Researcher: The target is Glyoxalase-like domain-containing protein, from Actinomycetota.

Its sequence is: MARHDIEILHVDDDHGSLVDAVAVLASEGGGWMNVEPGVDDEHRVEPPGMFTWFTARGPKVPVGTFVPGSEREPASVGLSHGAGRDAGERLADAGVVAPADWAARQDHPKRGMVWEVHPQRVDAEAVVRLLLEGTIVLATVPTTGGWVATVHRPRR

The starting minibinder is: VRRTPIESEEVYAAVAFAEAVARALRAERSPFYYPITWRLAYELFLVARRAERRQERRARRRGGAPR

Here is the predicted structure of the unmutated complex.
């Protein structure tokens, strides 16, 4: 049975572990990383409610995603969110700007945002910055200032 | 930074399914690649977080005084 190494990281003010994770995924060309901002339990939405919301709205607690590319496929960066049509304006107002060389591929009020990135030009710090800042800005509940990430790396 | 390895057959199975779906959509150059794969990634994140909470509950029971 093929397996992944799966690790959850709880991150505060030192983002180096996330930058390292993105760099490793990009160099290996496999796996992915997800990030959500920290929220208090009273604001946490359980999965069944969040699925119902995807049919009507995106998640109140945003999820960022990085997928590395390969020689045949671009890398991608994404933000799933419940901020609706105003998400782009909220990012702009907060000064959260994707690098100019990223290609916007999806900006949908329910399905979220996706950028494609040249797989050999992945800037791990820029990816982490967008994911961490974007998940805070697009949250529709209060956040606590930290993040939880899940890193998936294929074994062998 | 706190790191928690996840050991869960449910998560392993979900990852394997998601990878097979993503690979098939990419090979067919499906216009649904992004919509479907981002939804799967989100669902996998939720499954992994659920597995972490189960591991944490088990660790607390071993460290605490169960009744």
């Amino acid at each position: 049975m093929a397996r992944h190494d799966i690790e959850i990281l709880h991150v505060d003010d030192d983002h180096g572990s996330l930058v390292d994770a993105v760099a490793v995924l990009a160099s290996e060309g496999g796996g992915w990383m997800n990030v959500e901002p920290g929220v208090d339990d009273e604001h946490r939405v359980e999965p069944p409610g969040m699925f119902t919301w995807f049919t009507a709205r995106g998640p109140k607690v945003p999820v960022g995603t990085f997928v590395p590319g390969s020689e045949r496929e671009p890398a991608s960066v994404g933000l799933s969110h419940g901020a609706g049509r105003d998400a782009g304006e909220r990012l702009a107002d907060a000064g959260v700007v994707a690098p100019a060389d990223w290609a916007a591929r999806q900006d949908h009020p329910k399905r979220g945002m996706v950028w494609e990135v040249h797989p050999q030009r992945v800037d791990a710090e820029a990816v982490v910055r967008l994911l961490l800042e974007g998940t805070i800005v697009l949250a529709t509940v209060p956040t606590t200032g930290g993040w939880v990430a899940t890193v998936h790396r294929p074994r062998r | 930074v706190r790191r928690t390895p996840i050991e869960s057959e449910e998560v392993y199975a979900a990852v394997a399914f998601a990878e097979a779906v993503a690979r098939a959509l990419r090979a067919e150059r499906s216009p649904f690649y992004y919509p479907i794969t981002w939804r799967l990634a989100y669902e996998l994140f939720l499954v992994a977080r659920r597995a972490e909470r189960r591991q944490e509950r088990r660790a607390r029971r071993r460290g605490g005084a169960p009744r």

Modeller: Every structure and every effect on binding discussed here is predicted by computation rather than measured.

Researcher: The first design is F45H, in the binder's second helix, where phenylalanine rests against target E36 and T150. What happens?

Modeller: This replacement is expected to enhance affinity greatly, and the design becomes the reference, the best so far and the base for further changes. Histidine hydrogen-bonds to target E36 and T150 and lies against N34 and V63. This polar patch probably suits a ring that can also form hydrogen bonds. Elsewhere, binder V1, Y34 and P35 gain contacts.

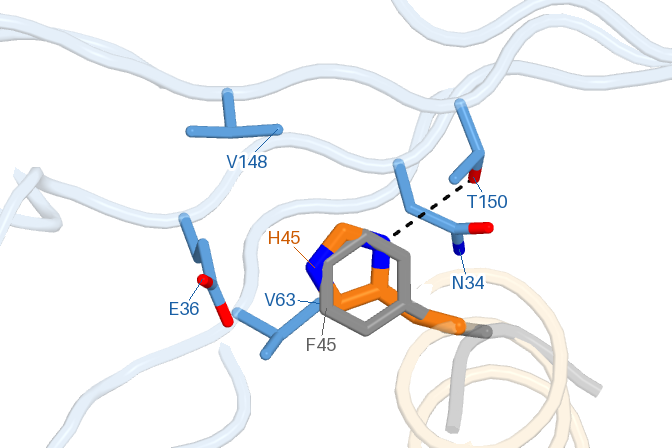
F45H near target N34, E36, V63 and T150, with the old side chain gray, the new one orange and target residues blue. Here and below, any dashes link polar atoms that lie close in one sampled model; a bond that most other predictions lack is treated as absent in the text.

Researcher: In the same helix, binder E43 touches target P48. What about E43L?

Modeller: It is expected to reduce affinity sharply, so the reference stands. The binder can no longer be placed reliably on the target, which leaves no new contacts to explain the loss.

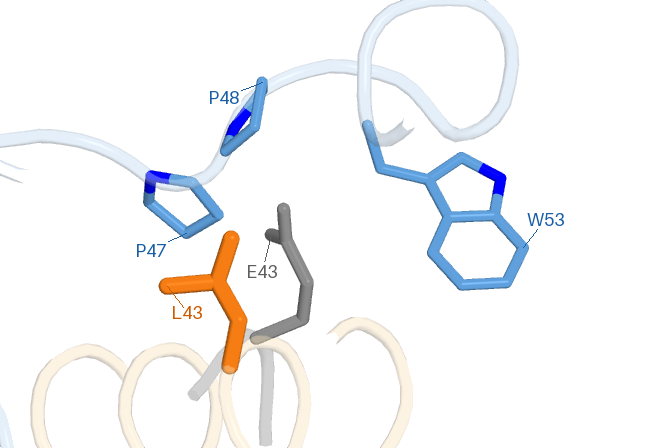
E43L laid onto the reference pose, near target P47, P48 and W53.

Researcher: Next is V15A/R49A. Binder V15, in the first helix, contacts target H4 and W32. R49, in the second, meets target I8 and V148 and forms a salt bridge with E36.

Modeller: The pair is expected to reduce affinity greatly and is dropped. Neither alanine keeps a steady contact, and the binder sits differently. Lost packing and the lost salt bridge are plausible causes, but the two replacements cannot be judged separately.

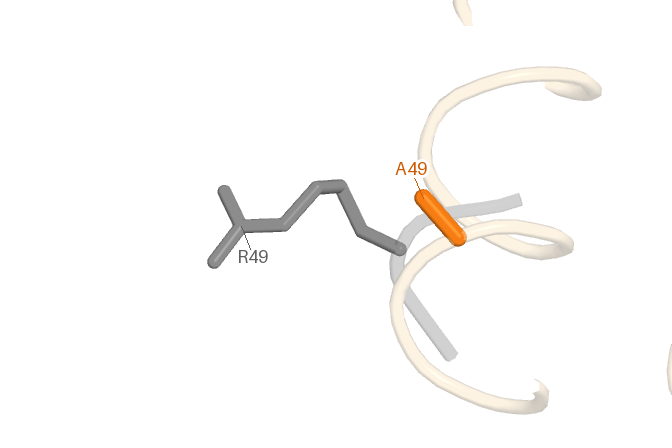
R49A, with the old binder laid onto the new pose and no target residue close enough to draw.

Researcher: How does L40M fare? That leucine, in the binder's second helix, leans on target W53.

Modeller: Predicted affinity stays about the same, and leucine remains. Methionine makes no lasting contact, while binder R39 gains a hydrogen bond to target T52. The leucine's contact seems dispensable, or the new bond may offset its loss.

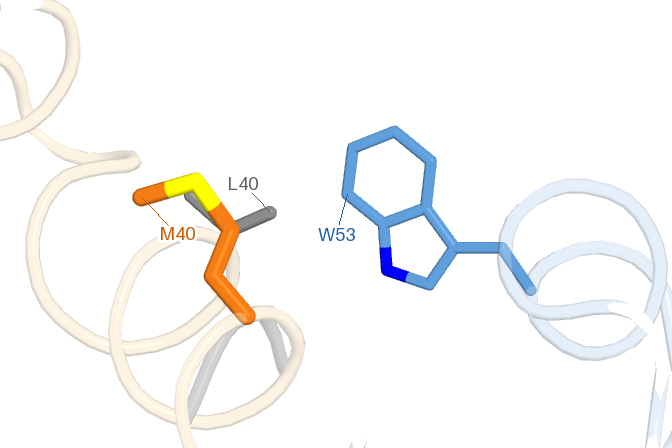
L40M beside target W53.

Researcher: Binder I36, earlier in that helix, also touches target W53. What does I36Q do?

Modeller: Glutamine is expected to reduce affinity by a large margin and is not kept. No dependable bound arrangement emerges. A polar amide may be a poor substitute for a hydrophobic side chain against tryptophan, though that inference rests on the old contact alone.

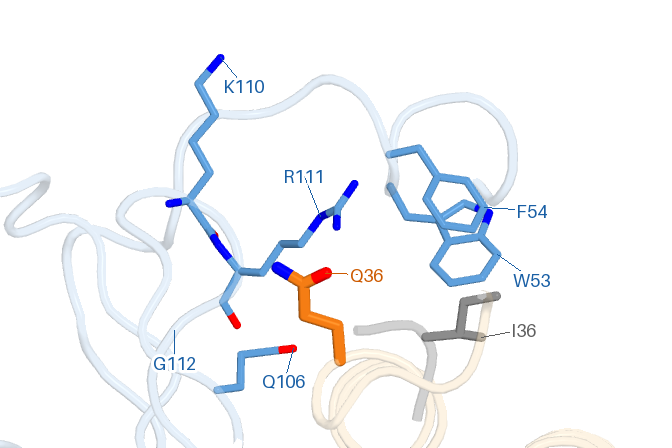
I36Q laid onto the reference pose, near target W53, F54, Q106 and R111.

Researcher: Then comes E19D/W38L. Binder E19, in the first helix, hydrogen-bonds to target H4. W38, in the second, covers target T65, V67, S76, G78 and V114.

Modeller: Together they are expected to enhance affinity, and both enter the reference. D19 only grazes target H4, and L38 settles against target G78 and G112. Binder Y34 now reaches target S76, and binder Y42 reaches S80. A smaller residue at 38 may let the helix seat better, but neither replacement can take the credit alone.

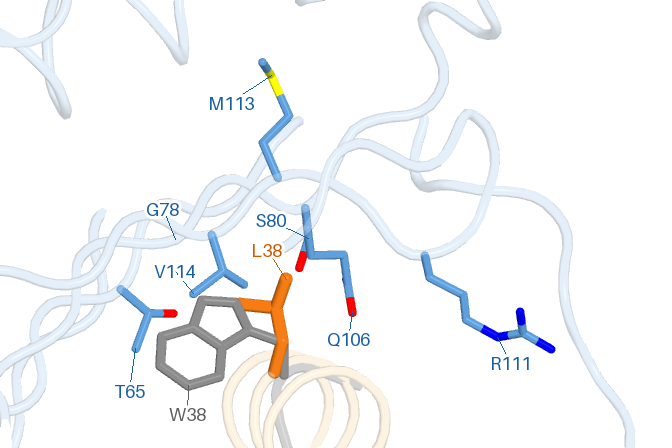
W38L among target T65, G78, S80 and V114.

Researcher: And R3A? Binder R3, in the strand, lies along target E7 and L9, with a salt bridge to E7.

Modeller: No real change in affinity is expected, so the reference keeps arginine. Alanine still touches target E7 but loses the bridge and the L9 contact. The strand probably relies more on the backbone hydrogen bonds from binder R2 and T4 to target H10 and I8.

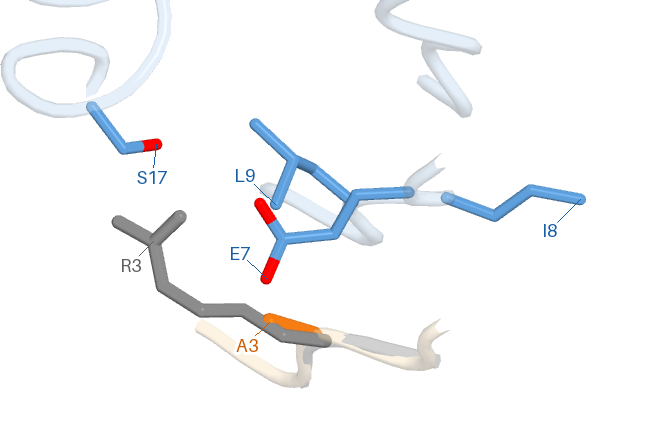
R3A beside target E7, I8, L9 and S17.

Researcher: Binder R26, in the first helix, rests against target E73 and forms a salt bridge with it. What follows from R26K?

Modeller: Lysine is expected to reduce affinity, and arginine stays. The contact and salt bridge both survive, so charge alone does not explain it. Elsewhere, binder L38 gains target S80 as Y42 loses it, and binder R53 loses its salt bridge to target E46. A subtle shift across the interface may be responsible.

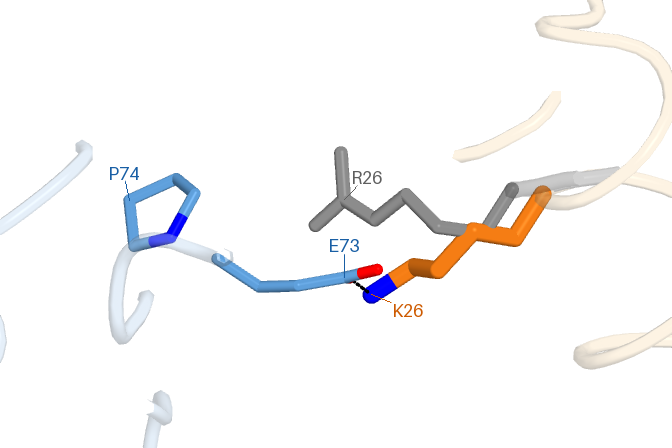
R26K beside target E73 and P74.

Researcher: What about E9D? This glutamate in the binder's first helix makes a salt bridge with target R3.

Modeller: Expected affinity is essentially unchanged, as is the reference. The shorter aspartate has no stable contact with the target, which suggests that this bridge contributes little.

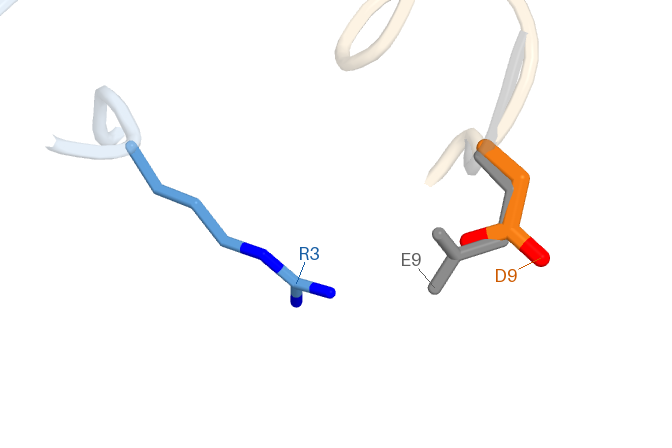
E9D near target R3.

Researcher: Binder R39, in the second helix, has no consistent partner on the target. How does R39P do?

Modeller: It is predicted to bind about as well as the reference and is not adopted. Proline touches target W53, while binder P35 loses target Q106. Proline often disrupts helices, so its tolerance here may reflect a position fairly near the helix's start.

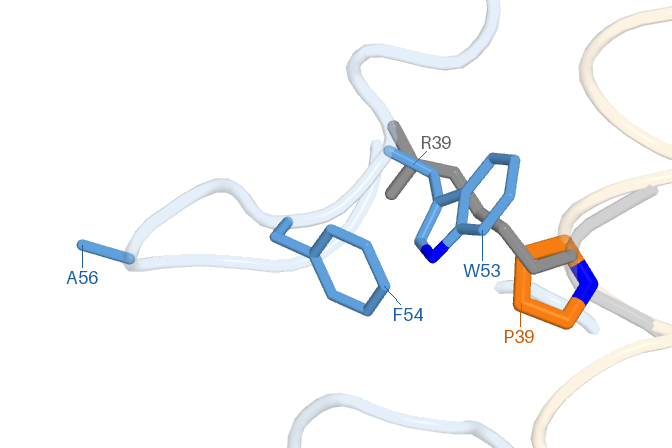
R39P near target W53, F54 and A56.

Researcher: In the binder's first helix, A14 just brushes target F51. What does A14W bring?

Modeller: Affinity is expected to hold level, so alanine remains. Tryptophan lies against target M50, but that added contact apparently offers little net benefit.

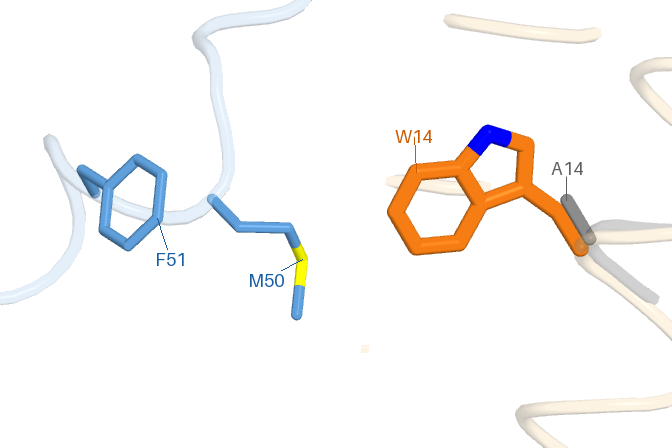
A14W beside target M50 and F51.

Researcher: Its neighbour, binder V15, sits against target H4 and W32. What about V15I?

Modeller: The prediction is for much the same affinity, and the reference keeps valine. Isoleucine retains those partners and adds target I6. Either branched hydrophobic side chain seems to fill this site adequately.

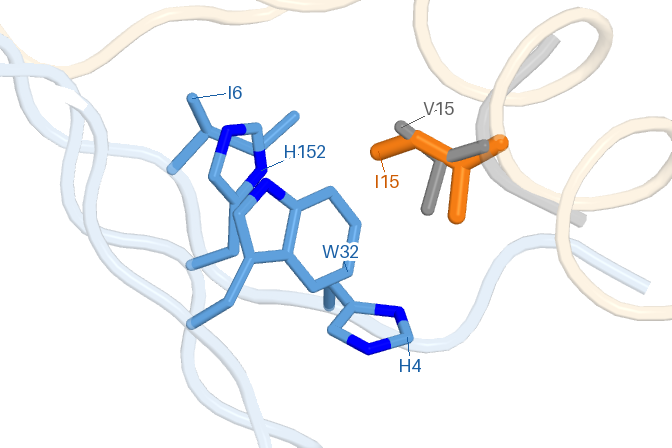
V15I among target H4, I6, W32 and H152.

Researcher: Next is Y34L/R50G, both in the binder's second helix. Y34 contacts target S76, R105, V114 and E116, hydrogen-bonding to E116, and R50 touches target P47.

Modeller: This design is expected to reduce affinity greatly and is set aside. Leucine keeps target R105 and V114 but loses S76 and E116, while glycine hardly reaches P47. The missing tyrosine hydrogen bond could matter, and glycine could also loosen the helix. The design does not separate those effects.

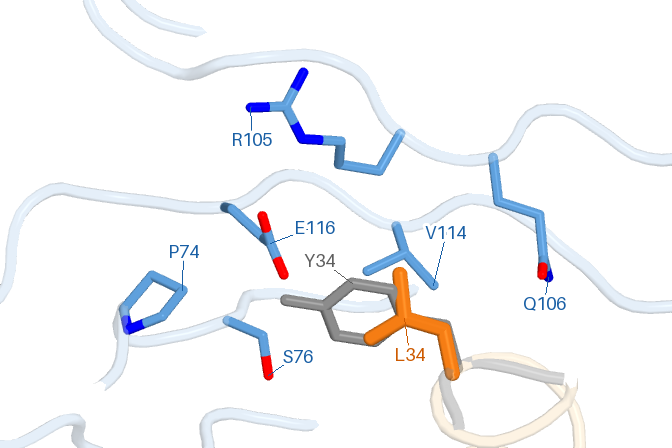
Y34L among target S76, R105, V114 and E116.

Researcher: What if binder R50, which touches target P47, changes alone, as R50F?

Modeller: That is expected to leave affinity about where it is, and the reference stands. Phenylalanine also rests on target P47, so the position does not seem to need a positive charge. Whether it tolerates glycine remains open.

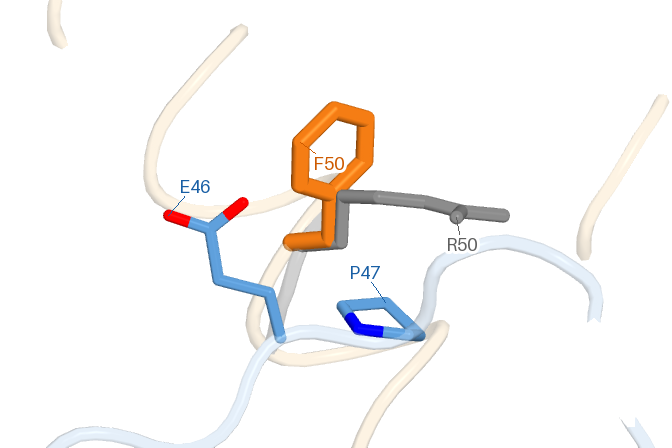
R50F beside target E46 and P47.

Researcher: How about P35A/L46A? In the binder's second helix, P35 meets target Q106 and R111, and L46 meets target P47.

Modeller: These replacements are expected to reduce affinity, and neither is kept. A35 still touches target R111, and its backbone hydrogen-bonds to Q106. A46 scarcely reaches target P47, which binder R50 also loses. Thinner packing around P47 is a plausible cause, although L46A is not isolated.

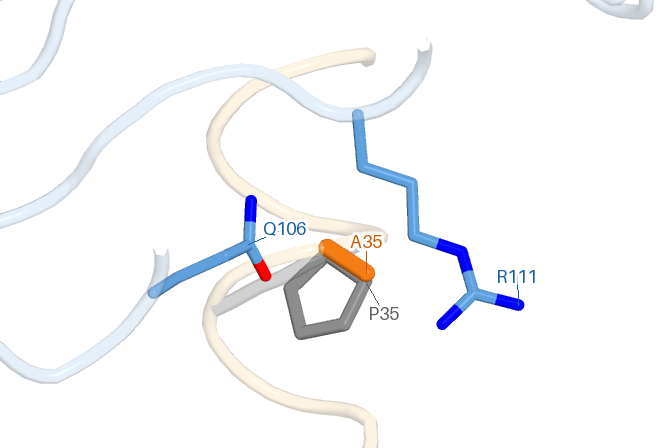
P35A beside target Q106 and R111.

Researcher: And P35S alone, replacing the same proline against target Q106 and R111?

Modeller: Little difference in affinity is expected, so proline stays. Serine keeps target R111 and hydrogen-bonds to Q106 through both backbone and side chain. Proline therefore seems unnecessary, which points toward L46A in the previous design without proving it.

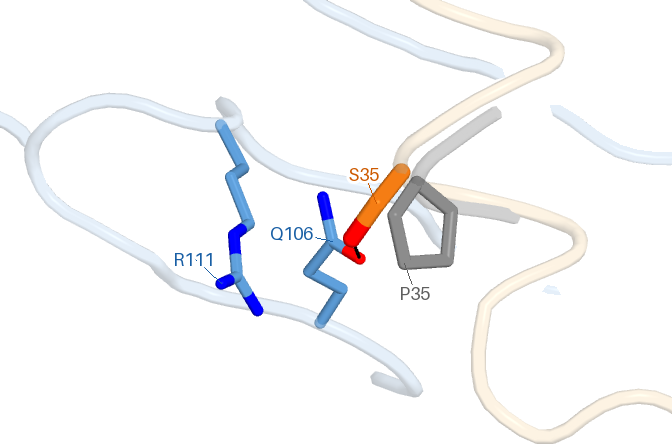
P35S beside target Q106 and R111.

Researcher: Binder Y12, in the first helix, contacts target R3 and I6 and hydrogen-bonds to target R155. What does Y12H do?

Modeller: Histidine is expected to enhance affinity, and this design becomes the reference. It keeps target I6 and now hydrogen-bonds to the backbone of target H4. Binder V15 gains target I6 and H152, and binder A20 gains target M1, although binder V11, P35 and L44 lose contacts. The smaller ring may let the helix settle closer to the target's N-terminal strand.

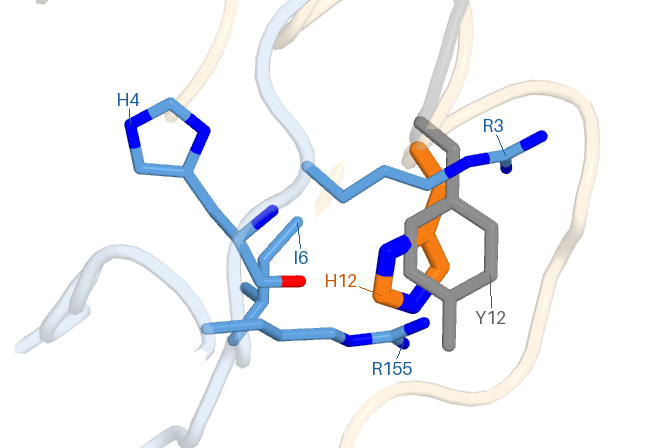
Y12H among target R3, H4, I6 and R155.

Researcher: In this reference, binder R39 lies against target W53. What about R39K?

Modeller: Predicted affinity is about equal, and arginine is retained. Lysine only skims target W53. Since proline is also tolerated here, the position appears permissive.

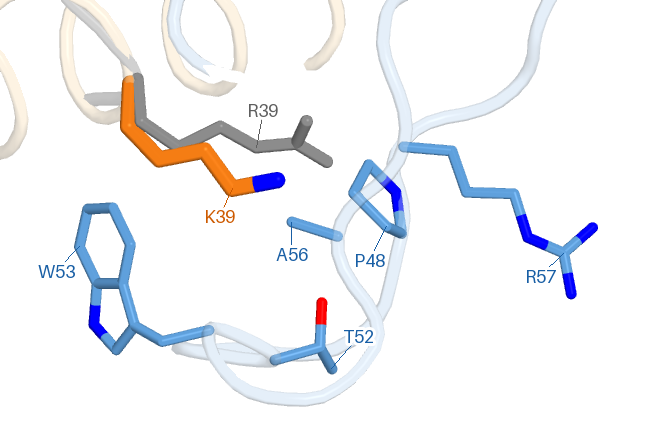
R39K near target P48, T52 and W53.

Researcher: What happens with R3A/E43I? Binder R3 has its salt bridge to target E7 and its contact with L9, and binder E43 touches target P48.

Modeller: The pair is expected to leave affinity roughly unchanged and is not carried forward. Alanine still touches target E7, and isoleucine keeps P48. R3A alone also makes little difference, so position 43 apparently does not require a negative charge. The large predicted loss with E43L might involve side-chain shape or the different reference, but the contacts do not settle it.

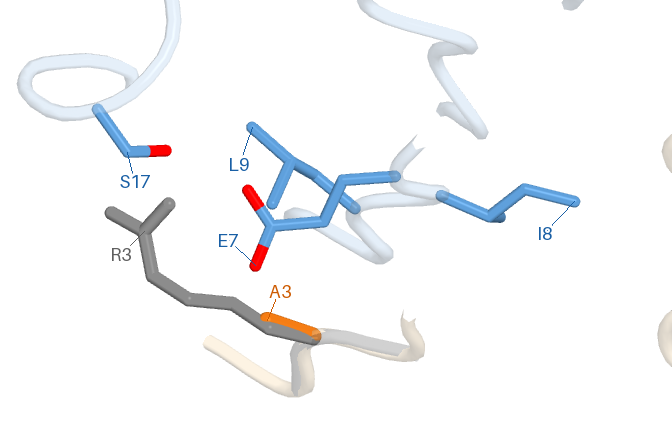
R3A near target E7, I8, L9 and S17.

Researcher: Which design comes out best overall?

Modeller: The one carrying Y12H/E19D/W38L/F45H. Relative to the start, this combination is expected to enhance affinity greatly, and its interface is predicted with confidence.

Its sequence is: VRRTPIESEEVHAAVAFADAVARALRAERSPFYYPITLRLAYELHLVARRAERRQERRARRRGGAPR

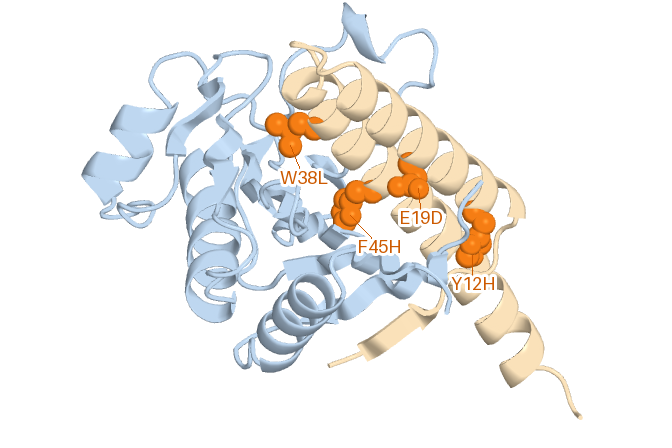
The whole final complex, with the target pale blue, the binder pale orange and side chains that differ from the start as orange spheres.

Researcher: What does this target want from a binder?

Modeller: The predictions favor a strand paired with the backbone of target I8 and H10, and two helices combining close packing with well-placed hydrogen bonds. The clearest preferences are histidine at binder 45, facing target E36 and T150, and histidine at binder 12, facing the backbone of target H4. Binder D19 and L38 are favored as a pair, and arginine is preferred to lysine at 26, beside target E73.

They also favor keeping the hydrophobic binder I36. On the less direct evidence of paired replacements, they support valine or isoleucine at 15 against target W32, tyrosine at 34 toward target E116, leucine at 46 on target P47, and arginine at 49 toward target E36.

Binder positions 3, 9, 14, 35, 39, 40 and 50 each accept at least one alternative, with no predicted gain, so an extra contact or salt bridge is not enough reason to choose a residue. The predictions argue against I36Q, R26K and the pairs V15A/R49A, Y34L/R50G and P35A/L46A, and they call for caution with leucine at 43.